# Antibody Fv variants against a YetF domain-containing protein

The target is a YetF domain-containing protein from Bacillota, possibly a single domain of it: MNIPTSTFTYLPSEIISDGKIVKKNLIELNLTEKWVHDELKKHGIQTMQEVFYAEIQKDGSLFINK

The starting Fv, numbered sequentially along each chain: VH: EVQLVESGGGLIQPGGSLRLSCAASGLDFDDSYMHWVRQAPGKGLEWVSVLWGDGEKYYADSVKGRFTISRNNSKNTLYLQMNSLRAEDTAIYYCAREFDFRLDSWGQGTLVTVSS VL: DIQMTQSPSSVSASVGDRVTITCRASQGIDKYLAWYQQKPGKAPQLLIYAASNLESGVPPRFSGSGSGTDFTLTITSLQPEDFASYYCQQDYDSDSLTFGGGTKVEIK

None of these binders was made or tested, and all structures and binding effects are computed predictions.

## Heavy-chain G53L + light-chain K31T

With heavy-chain G53L and light-chain K31T, predicted binding is much weaker. In CDR-H2, glycine only grazes target K23 and E33, whereas leucine presses against E33. The new threonine hydrogen-bonds to target Q46. Leucine may crowd its loop, but the paired changes cannot be separated. The starting design remains the baseline.

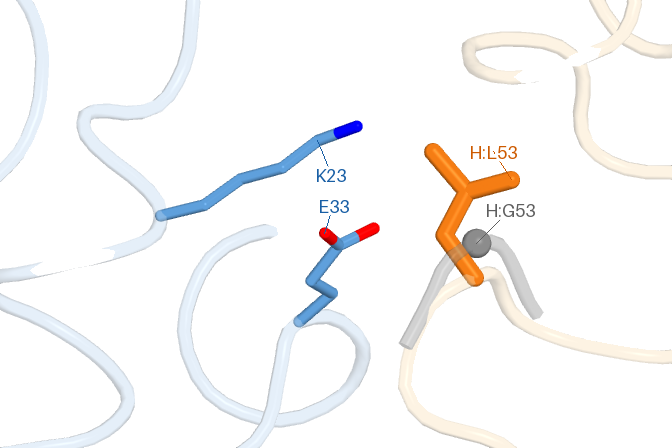
Heavy-chain G53L beside target K23 and E33, with the old side chain in gray, the new in orange and target residues in blue. Throughout, dashed lines are the polar contacts of just the one model drawn; the text follows the consensus of the predictions, so the two can differ.

## Light-chain N53Y

Light-chain N53Y, in CDR-L2, ranks worse. Asparagine hydrogen-bonds to target Q46, which tyrosine hardly reaches, and heavy-chain D100 loses its bond to the target Q49 backbone. A compact amide seems the better partner for this glutamine.

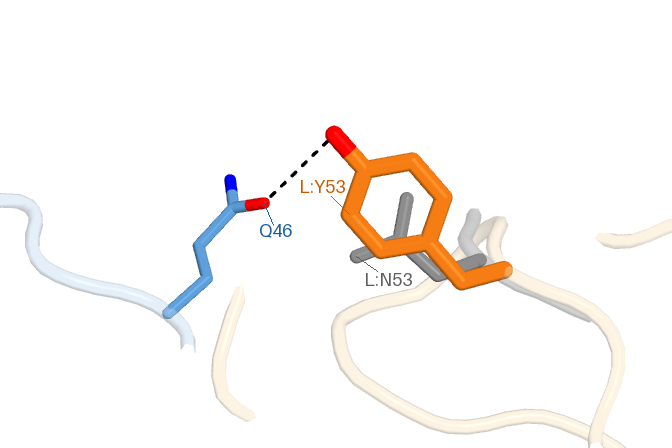
Light-chain N53Y beside target Q46.

## Heavy-chain D31E + F101N

Heavy-chain D31E + F101N is expected to reduce affinity. Either acid at position 31 only brushes target K20. In CDR-H3, however, F101 lies against target H37, L40, K41, I45, Q46 and T47, and asparagine trades that packing for a hydrogen bond to the Q46 backbone. Lost nonpolar contact is the likely cost.

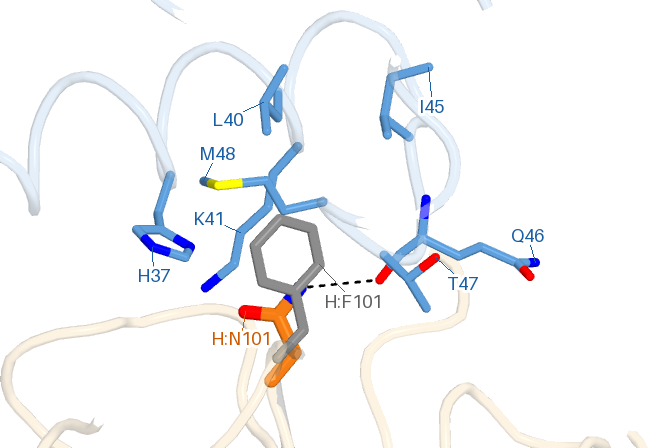
Heavy-chain F101N with target H37, L40, K41, I45, Q46, T47 and M48.

## Heavy-chain W52Y + light-chain D95E

Combining heavy-chain W52Y with light-chain D95E is expected to hurt. Tryptophan spans target E33, K34 and H37 along a helix, while the smaller tyrosine covers only K34. The longer light-chain acid gains a salt bridge to K34, apparently too little to repay the lost coverage.

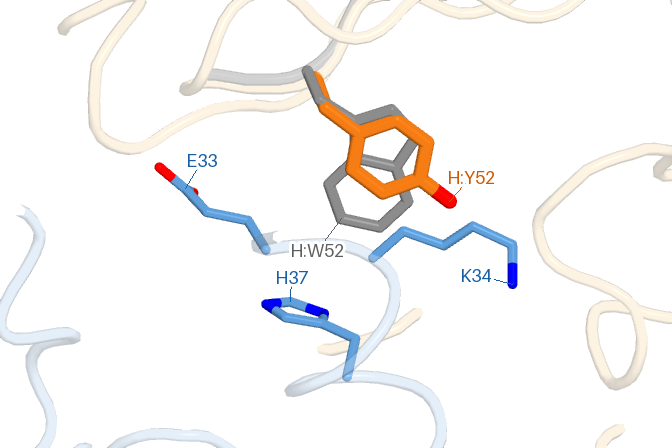
Heavy-chain W52Y with target E33, K34 and H37.

## Heavy-chain Y33H + light-chain D95N

For heavy-chain Y33H + light-chain D95N, predicted binding is reduced. Histidine retains tyrosine's hydrogen bond to target H37 but only packs against target E33, without bonding to it. N95 still touches target K34, now with no complementary charge, and neighboring light-chain S94 lets go of target K34 and K41. Either change could be responsible.

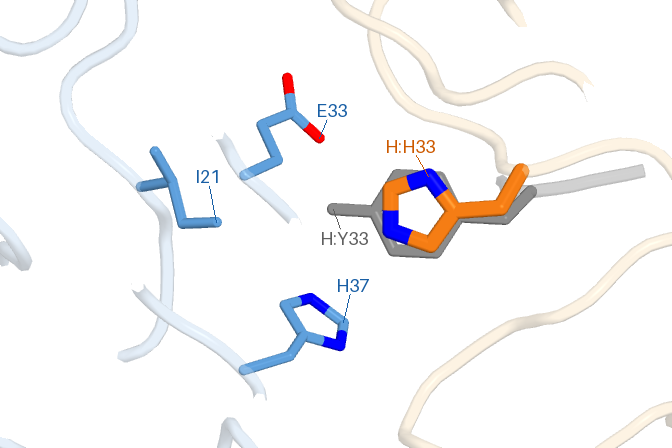
Heavy-chain Y33H with target I21, E33 and H37.

## Heavy-chain W52D + D100N

The heavy-chain W52D + D100N candidate ranks far worse. It cannot be placed reliably on the target, so its contacts are unknown. In the baseline, W52 covers the target helix, while D100 in CDR-H3 rests on target T47, M48 and Q49 and hydrogen-bonds to the backbone of M48 and Q49. Disturbing both sites may leave too little to orient the antibody.

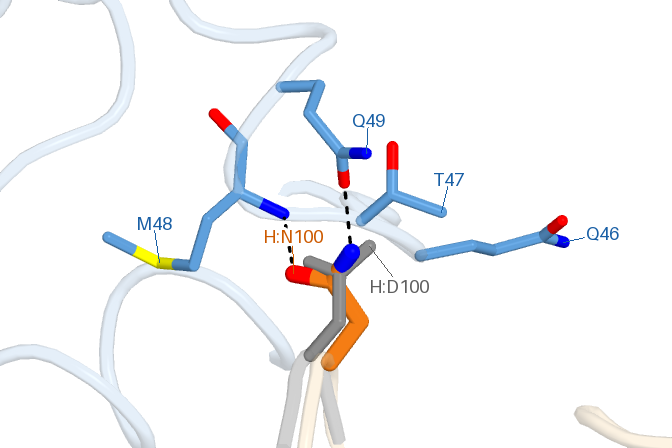
Heavy-chain D100N with target Q46, T47, M48 and Q49.

## Heavy-chain D100L + light-chain D91S

Heavy-chain D100L with light-chain D91S is expected to hurt greatly, and the model again finds no dependable binding arrangement. Leucine's side chain cannot make aspartate's hydrogen bonds, and serine cannot reproduce the salt bridge from D91 to target K41. Either loss may matter.

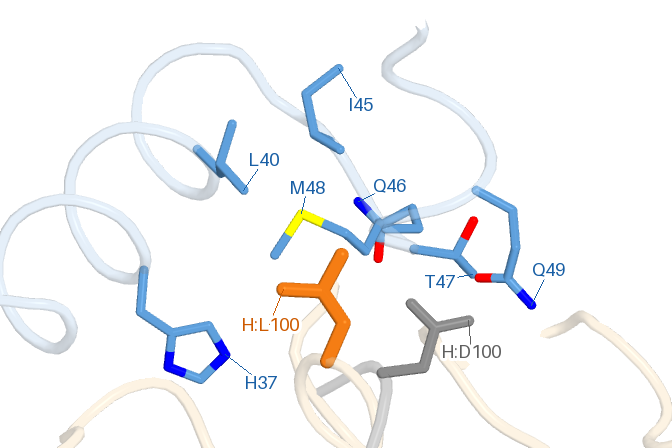
Heavy-chain D100L with target H37, L40, I45, Q46, T47, M48 and Q49.

## Heavy-chain D100Y

Heavy-chain D100Y alone makes predicted binding much weaker. The ring rests on target M48 but forfeits the backbone hydrogen bonds, and heavy-chain Y33 loses its bond to target H37. This suggests that the site needs a short acceptor for backbone NH groups, which aromatic bulk cannot replace.

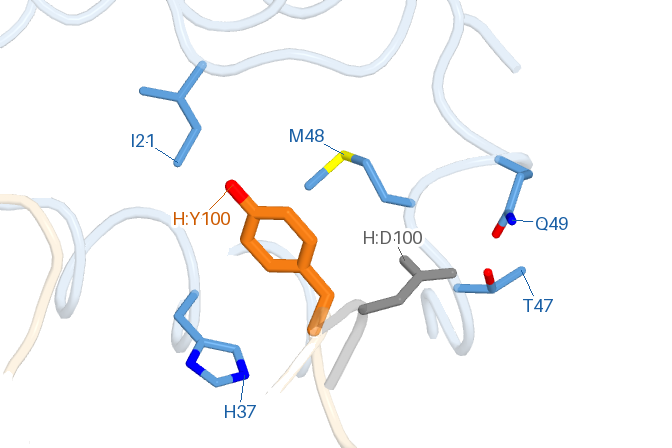
Heavy-chain D100Y with target I21, H37, T47, M48 and Q49.

## Heavy-chain G53A

With heavy-chain G53A, predicted binding is improved. Like glycine, alanine barely reaches target K23 and E33. Heavy-chain D31 gains a salt bridge to K23 and lies near the like-charged E33, while backbone hydrogen bonds from heavy-chain D30 and D54 disappear. A similar exchange accompanied G53L, so these contacts do not explain the gain. A methyl group may steady the loop without crowding it. This candidate becomes the baseline.

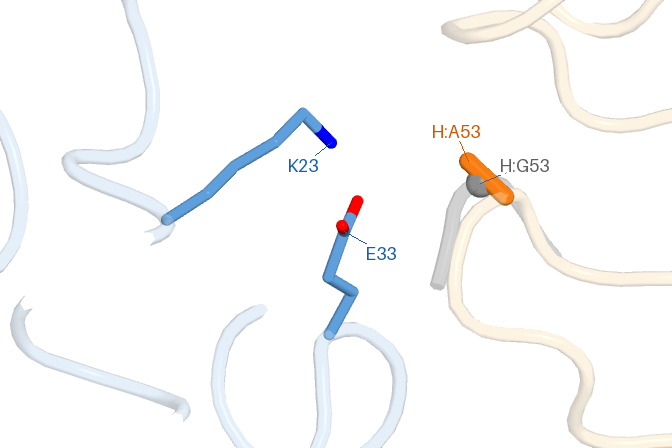
Heavy-chain G53A beside target K23 and E33.

## Heavy-chain A53L + E56D

Heavy-chain A53L + E56D ranks far worse. Leucine adds packing against target K23 and E33 and a backbone hydrogen bond to E33, while the shortened acid at position 56 nearly loses target T32. Extra contacts evidently need not help. Leucine again looks too large, although it is never tried alone.

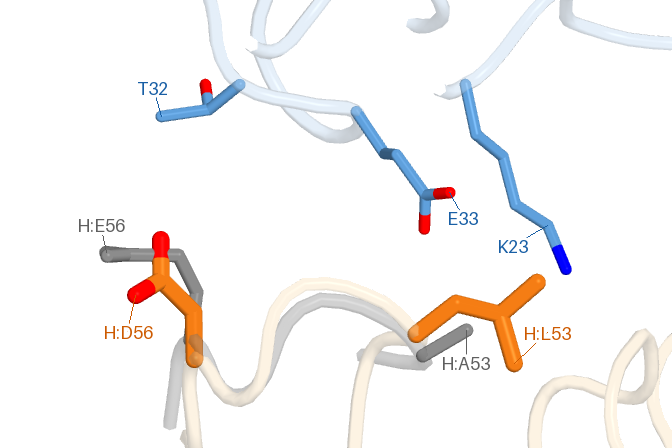
Heavy-chain A53L + E56D with target K23, T32 and E33.

## Heavy-chain D31L + light-chain Y49I

Together, heavy-chain D31L and light-chain Y49I are expected to reduce affinity sharply. Neither new residue keeps steady contact with the target. Leucine gives up the salt bridge to target K23, a plausible cost. Framework Y49 only skims target T47, but might also support the neighboring loops.

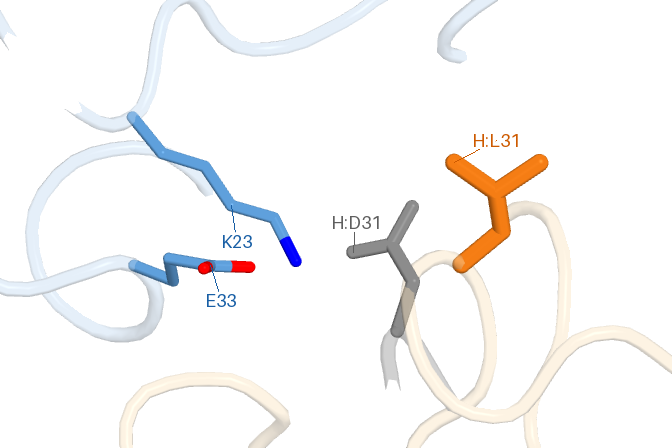
Heavy-chain D31L beside target K23 and E33.

## Heavy-chain D54N + light-chain Y32F

Predicted binding for heavy-chain D54N + light-chain Y32F is much weaker. Asparagine removes a like-charge pairing with target E33 but also loses the hydrogen bond to its backbone. In CDR-L1, phenylalanine keeps packing against target K41 and I45 but lacks the hydroxyl that bonds to their backbone. This candidate cannot show which loss matters more.

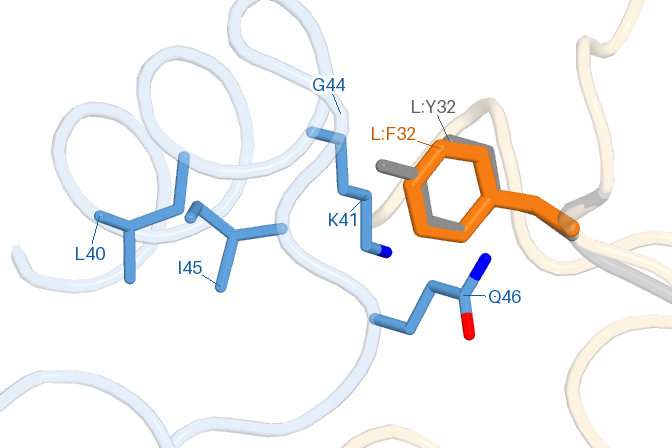
Light-chain Y32F with target L40, K41, G44, I45 and Q46.

## Light-chain D30K + Y32F

Light-chain D30K + Y32F is expected to enhance affinity. D30 only grazes target K41 and G44, whereas the longer lysine donates a hydrogen bond to the target K42 backbone. F32 again gives up its hydrogen bonds, but its packing extends to target Q46. The hydroxyl is dispensable here, which points to heavy-chain D54N as the likelier problem in the previous candidate. Both changes enter the baseline.

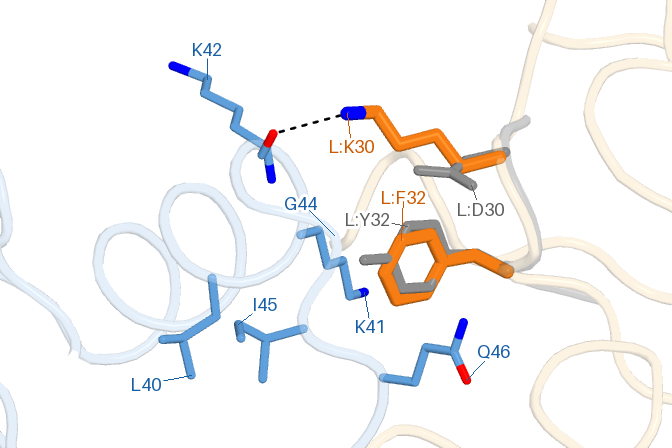
Light-chain D30K + Y32F with target L40, K41, K42, G44, I45 and Q46.

## Heavy-chain D31E + Y33N

Heavy-chain D31E + Y33N ranks far below the baseline. Glutamate preserves the salt bridge to target K23. Asparagine, however, scarcely touches target H37, abandoning tyrosine's packing and hydrogen bonds with target E33 and H37. Together with the Y33H result, this suggests that both the ring and the reach of its hydroxyl matter.

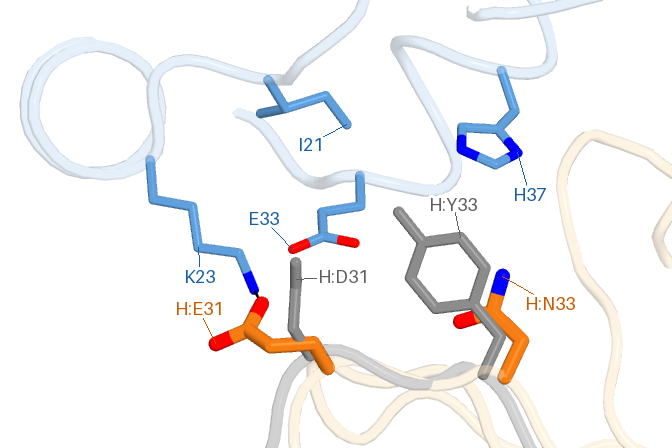
Heavy-chain D31E + Y33N with target I21, K23, E33 and H37.

## Heavy-chain F101M + light-chain S94T

With heavy-chain F101M and light-chain S94T, predicted binding is stronger. Methionine keeps phenylalanine's packing against target K41, Q46 and T47, though not H37 and L40. Threonine retains the hydrogen bond to target D38 and packs against K41 instead of bonding to it. Flexible methionine and the added methyl may fit better around this lysine's hydrocarbon stem, but neither change can be credited alone. Both are carried forward.

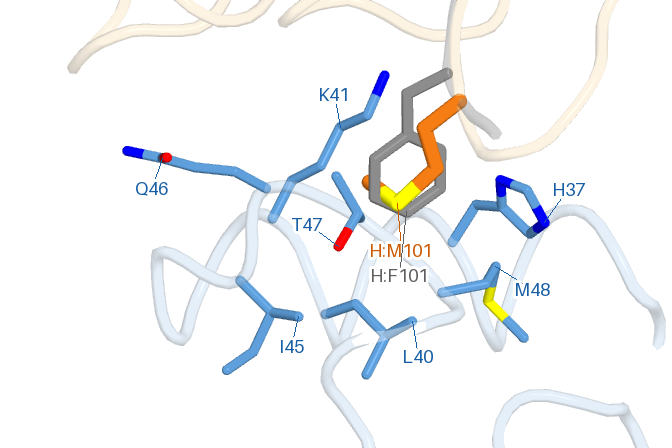
Heavy-chain F101M with target H37, L40, K41, I45, Q46, T47 and M48.

## Heavy-chain D100I

Heavy-chain D100I is expected to hurt badly. Isoleucine touches target T47 and Q49 but cannot hydrogen-bond to the M48 and Q49 backbone, and heavy-chain M101 shifts from target T47 toward H37. As with tyrosine, packing appears to be a poor substitute for aspartate's polar fit.

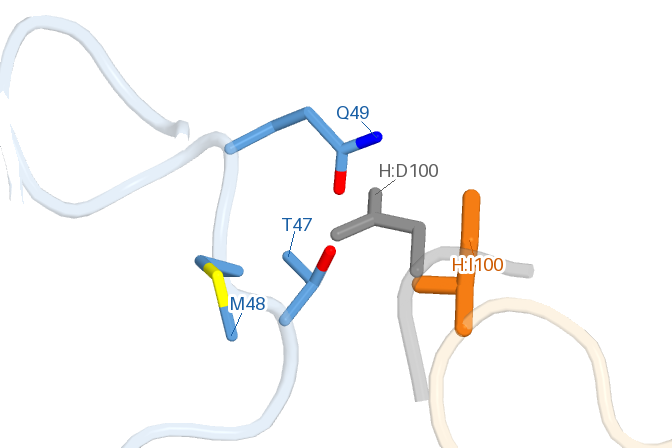
Heavy-chain D100I with target T47, M48 and Q49.

## Light-chain S96D

Light-chain S96D leaves predicted binding essentially unchanged. Neither side chain at this CDR-L3 position makes lasting contact with the target, so the added charge seems to find no partner. The baseline keeps serine.

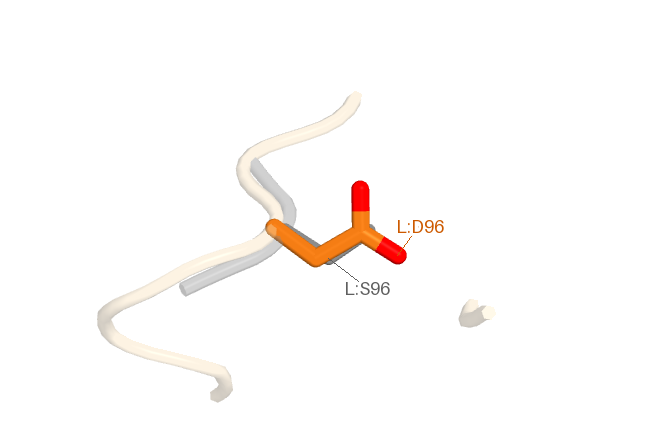
Light-chain S96D, with no target residue near enough to be drawn.

## The final design and the target's preferences

The best design carries heavy-chain G53A + F101M and light-chain D30K + Y32F + S94T. It ranks far better than the start, and its interface is modelled with confidence.

Its sequence is: VH: EVQLVESGGGLIQPGGSLRLSCAASGLDFDDSYMHWVRQAPGKGLEWVSVLWADGEKYYADSVKGRFTISRNNSKNTLYLQMNSLRAEDTAIYYCAREFDMRLDSWGQGTLVTVSS VL: DIQMTQSPSSVSASVGDRVTITCRASQGIKKFLAWYQQKPGKAPQLLIYAASNLESGVPPRFSGSGSGTDFTLTITSLQPEDFASYYCQQDYDTDSLTFGGGTKVEIK

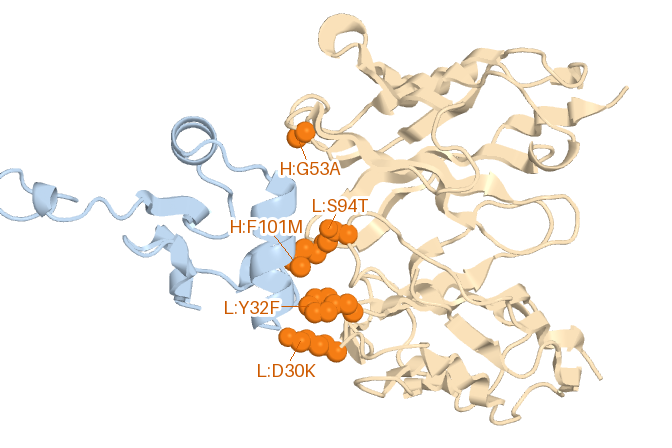
The final complex, with the target in pale blue, the binder in pale orange and the side chains that differ from the start as orange spheres.

The predictions most clearly favor aspartate at heavy-chain position 100, accepting hydrogen bonds from the backbone of target M48 and Q49. Against target E33, K34 and H37, they favor the large aromatics of heavy-chain Y33 and W52, with a small alanine at 53. They also lean toward keeping heavy-chain D54 at the E33 backbone, E56 against target T32 and an acid at 31 facing target K23, although that evidence comes from paired changes.

Around target K41 and the following loop, the predictions favor nonpolar packing from heavy-chain M101 and light-chain F32, with polar groups nearby. On the light chain, K30 reaches the target K42 backbone, D91 bonds through its backbone to K41, T94 bonds to target D38 and D95 pairs with target K34.

The changes to avoid, by these predictions, are replacing heavy-chain D100, shrinking heavy-chain Y33 or W52, and placing leucine at heavy-chain 53, asparagine at heavy-chain 101 or tyrosine at light-chain 53.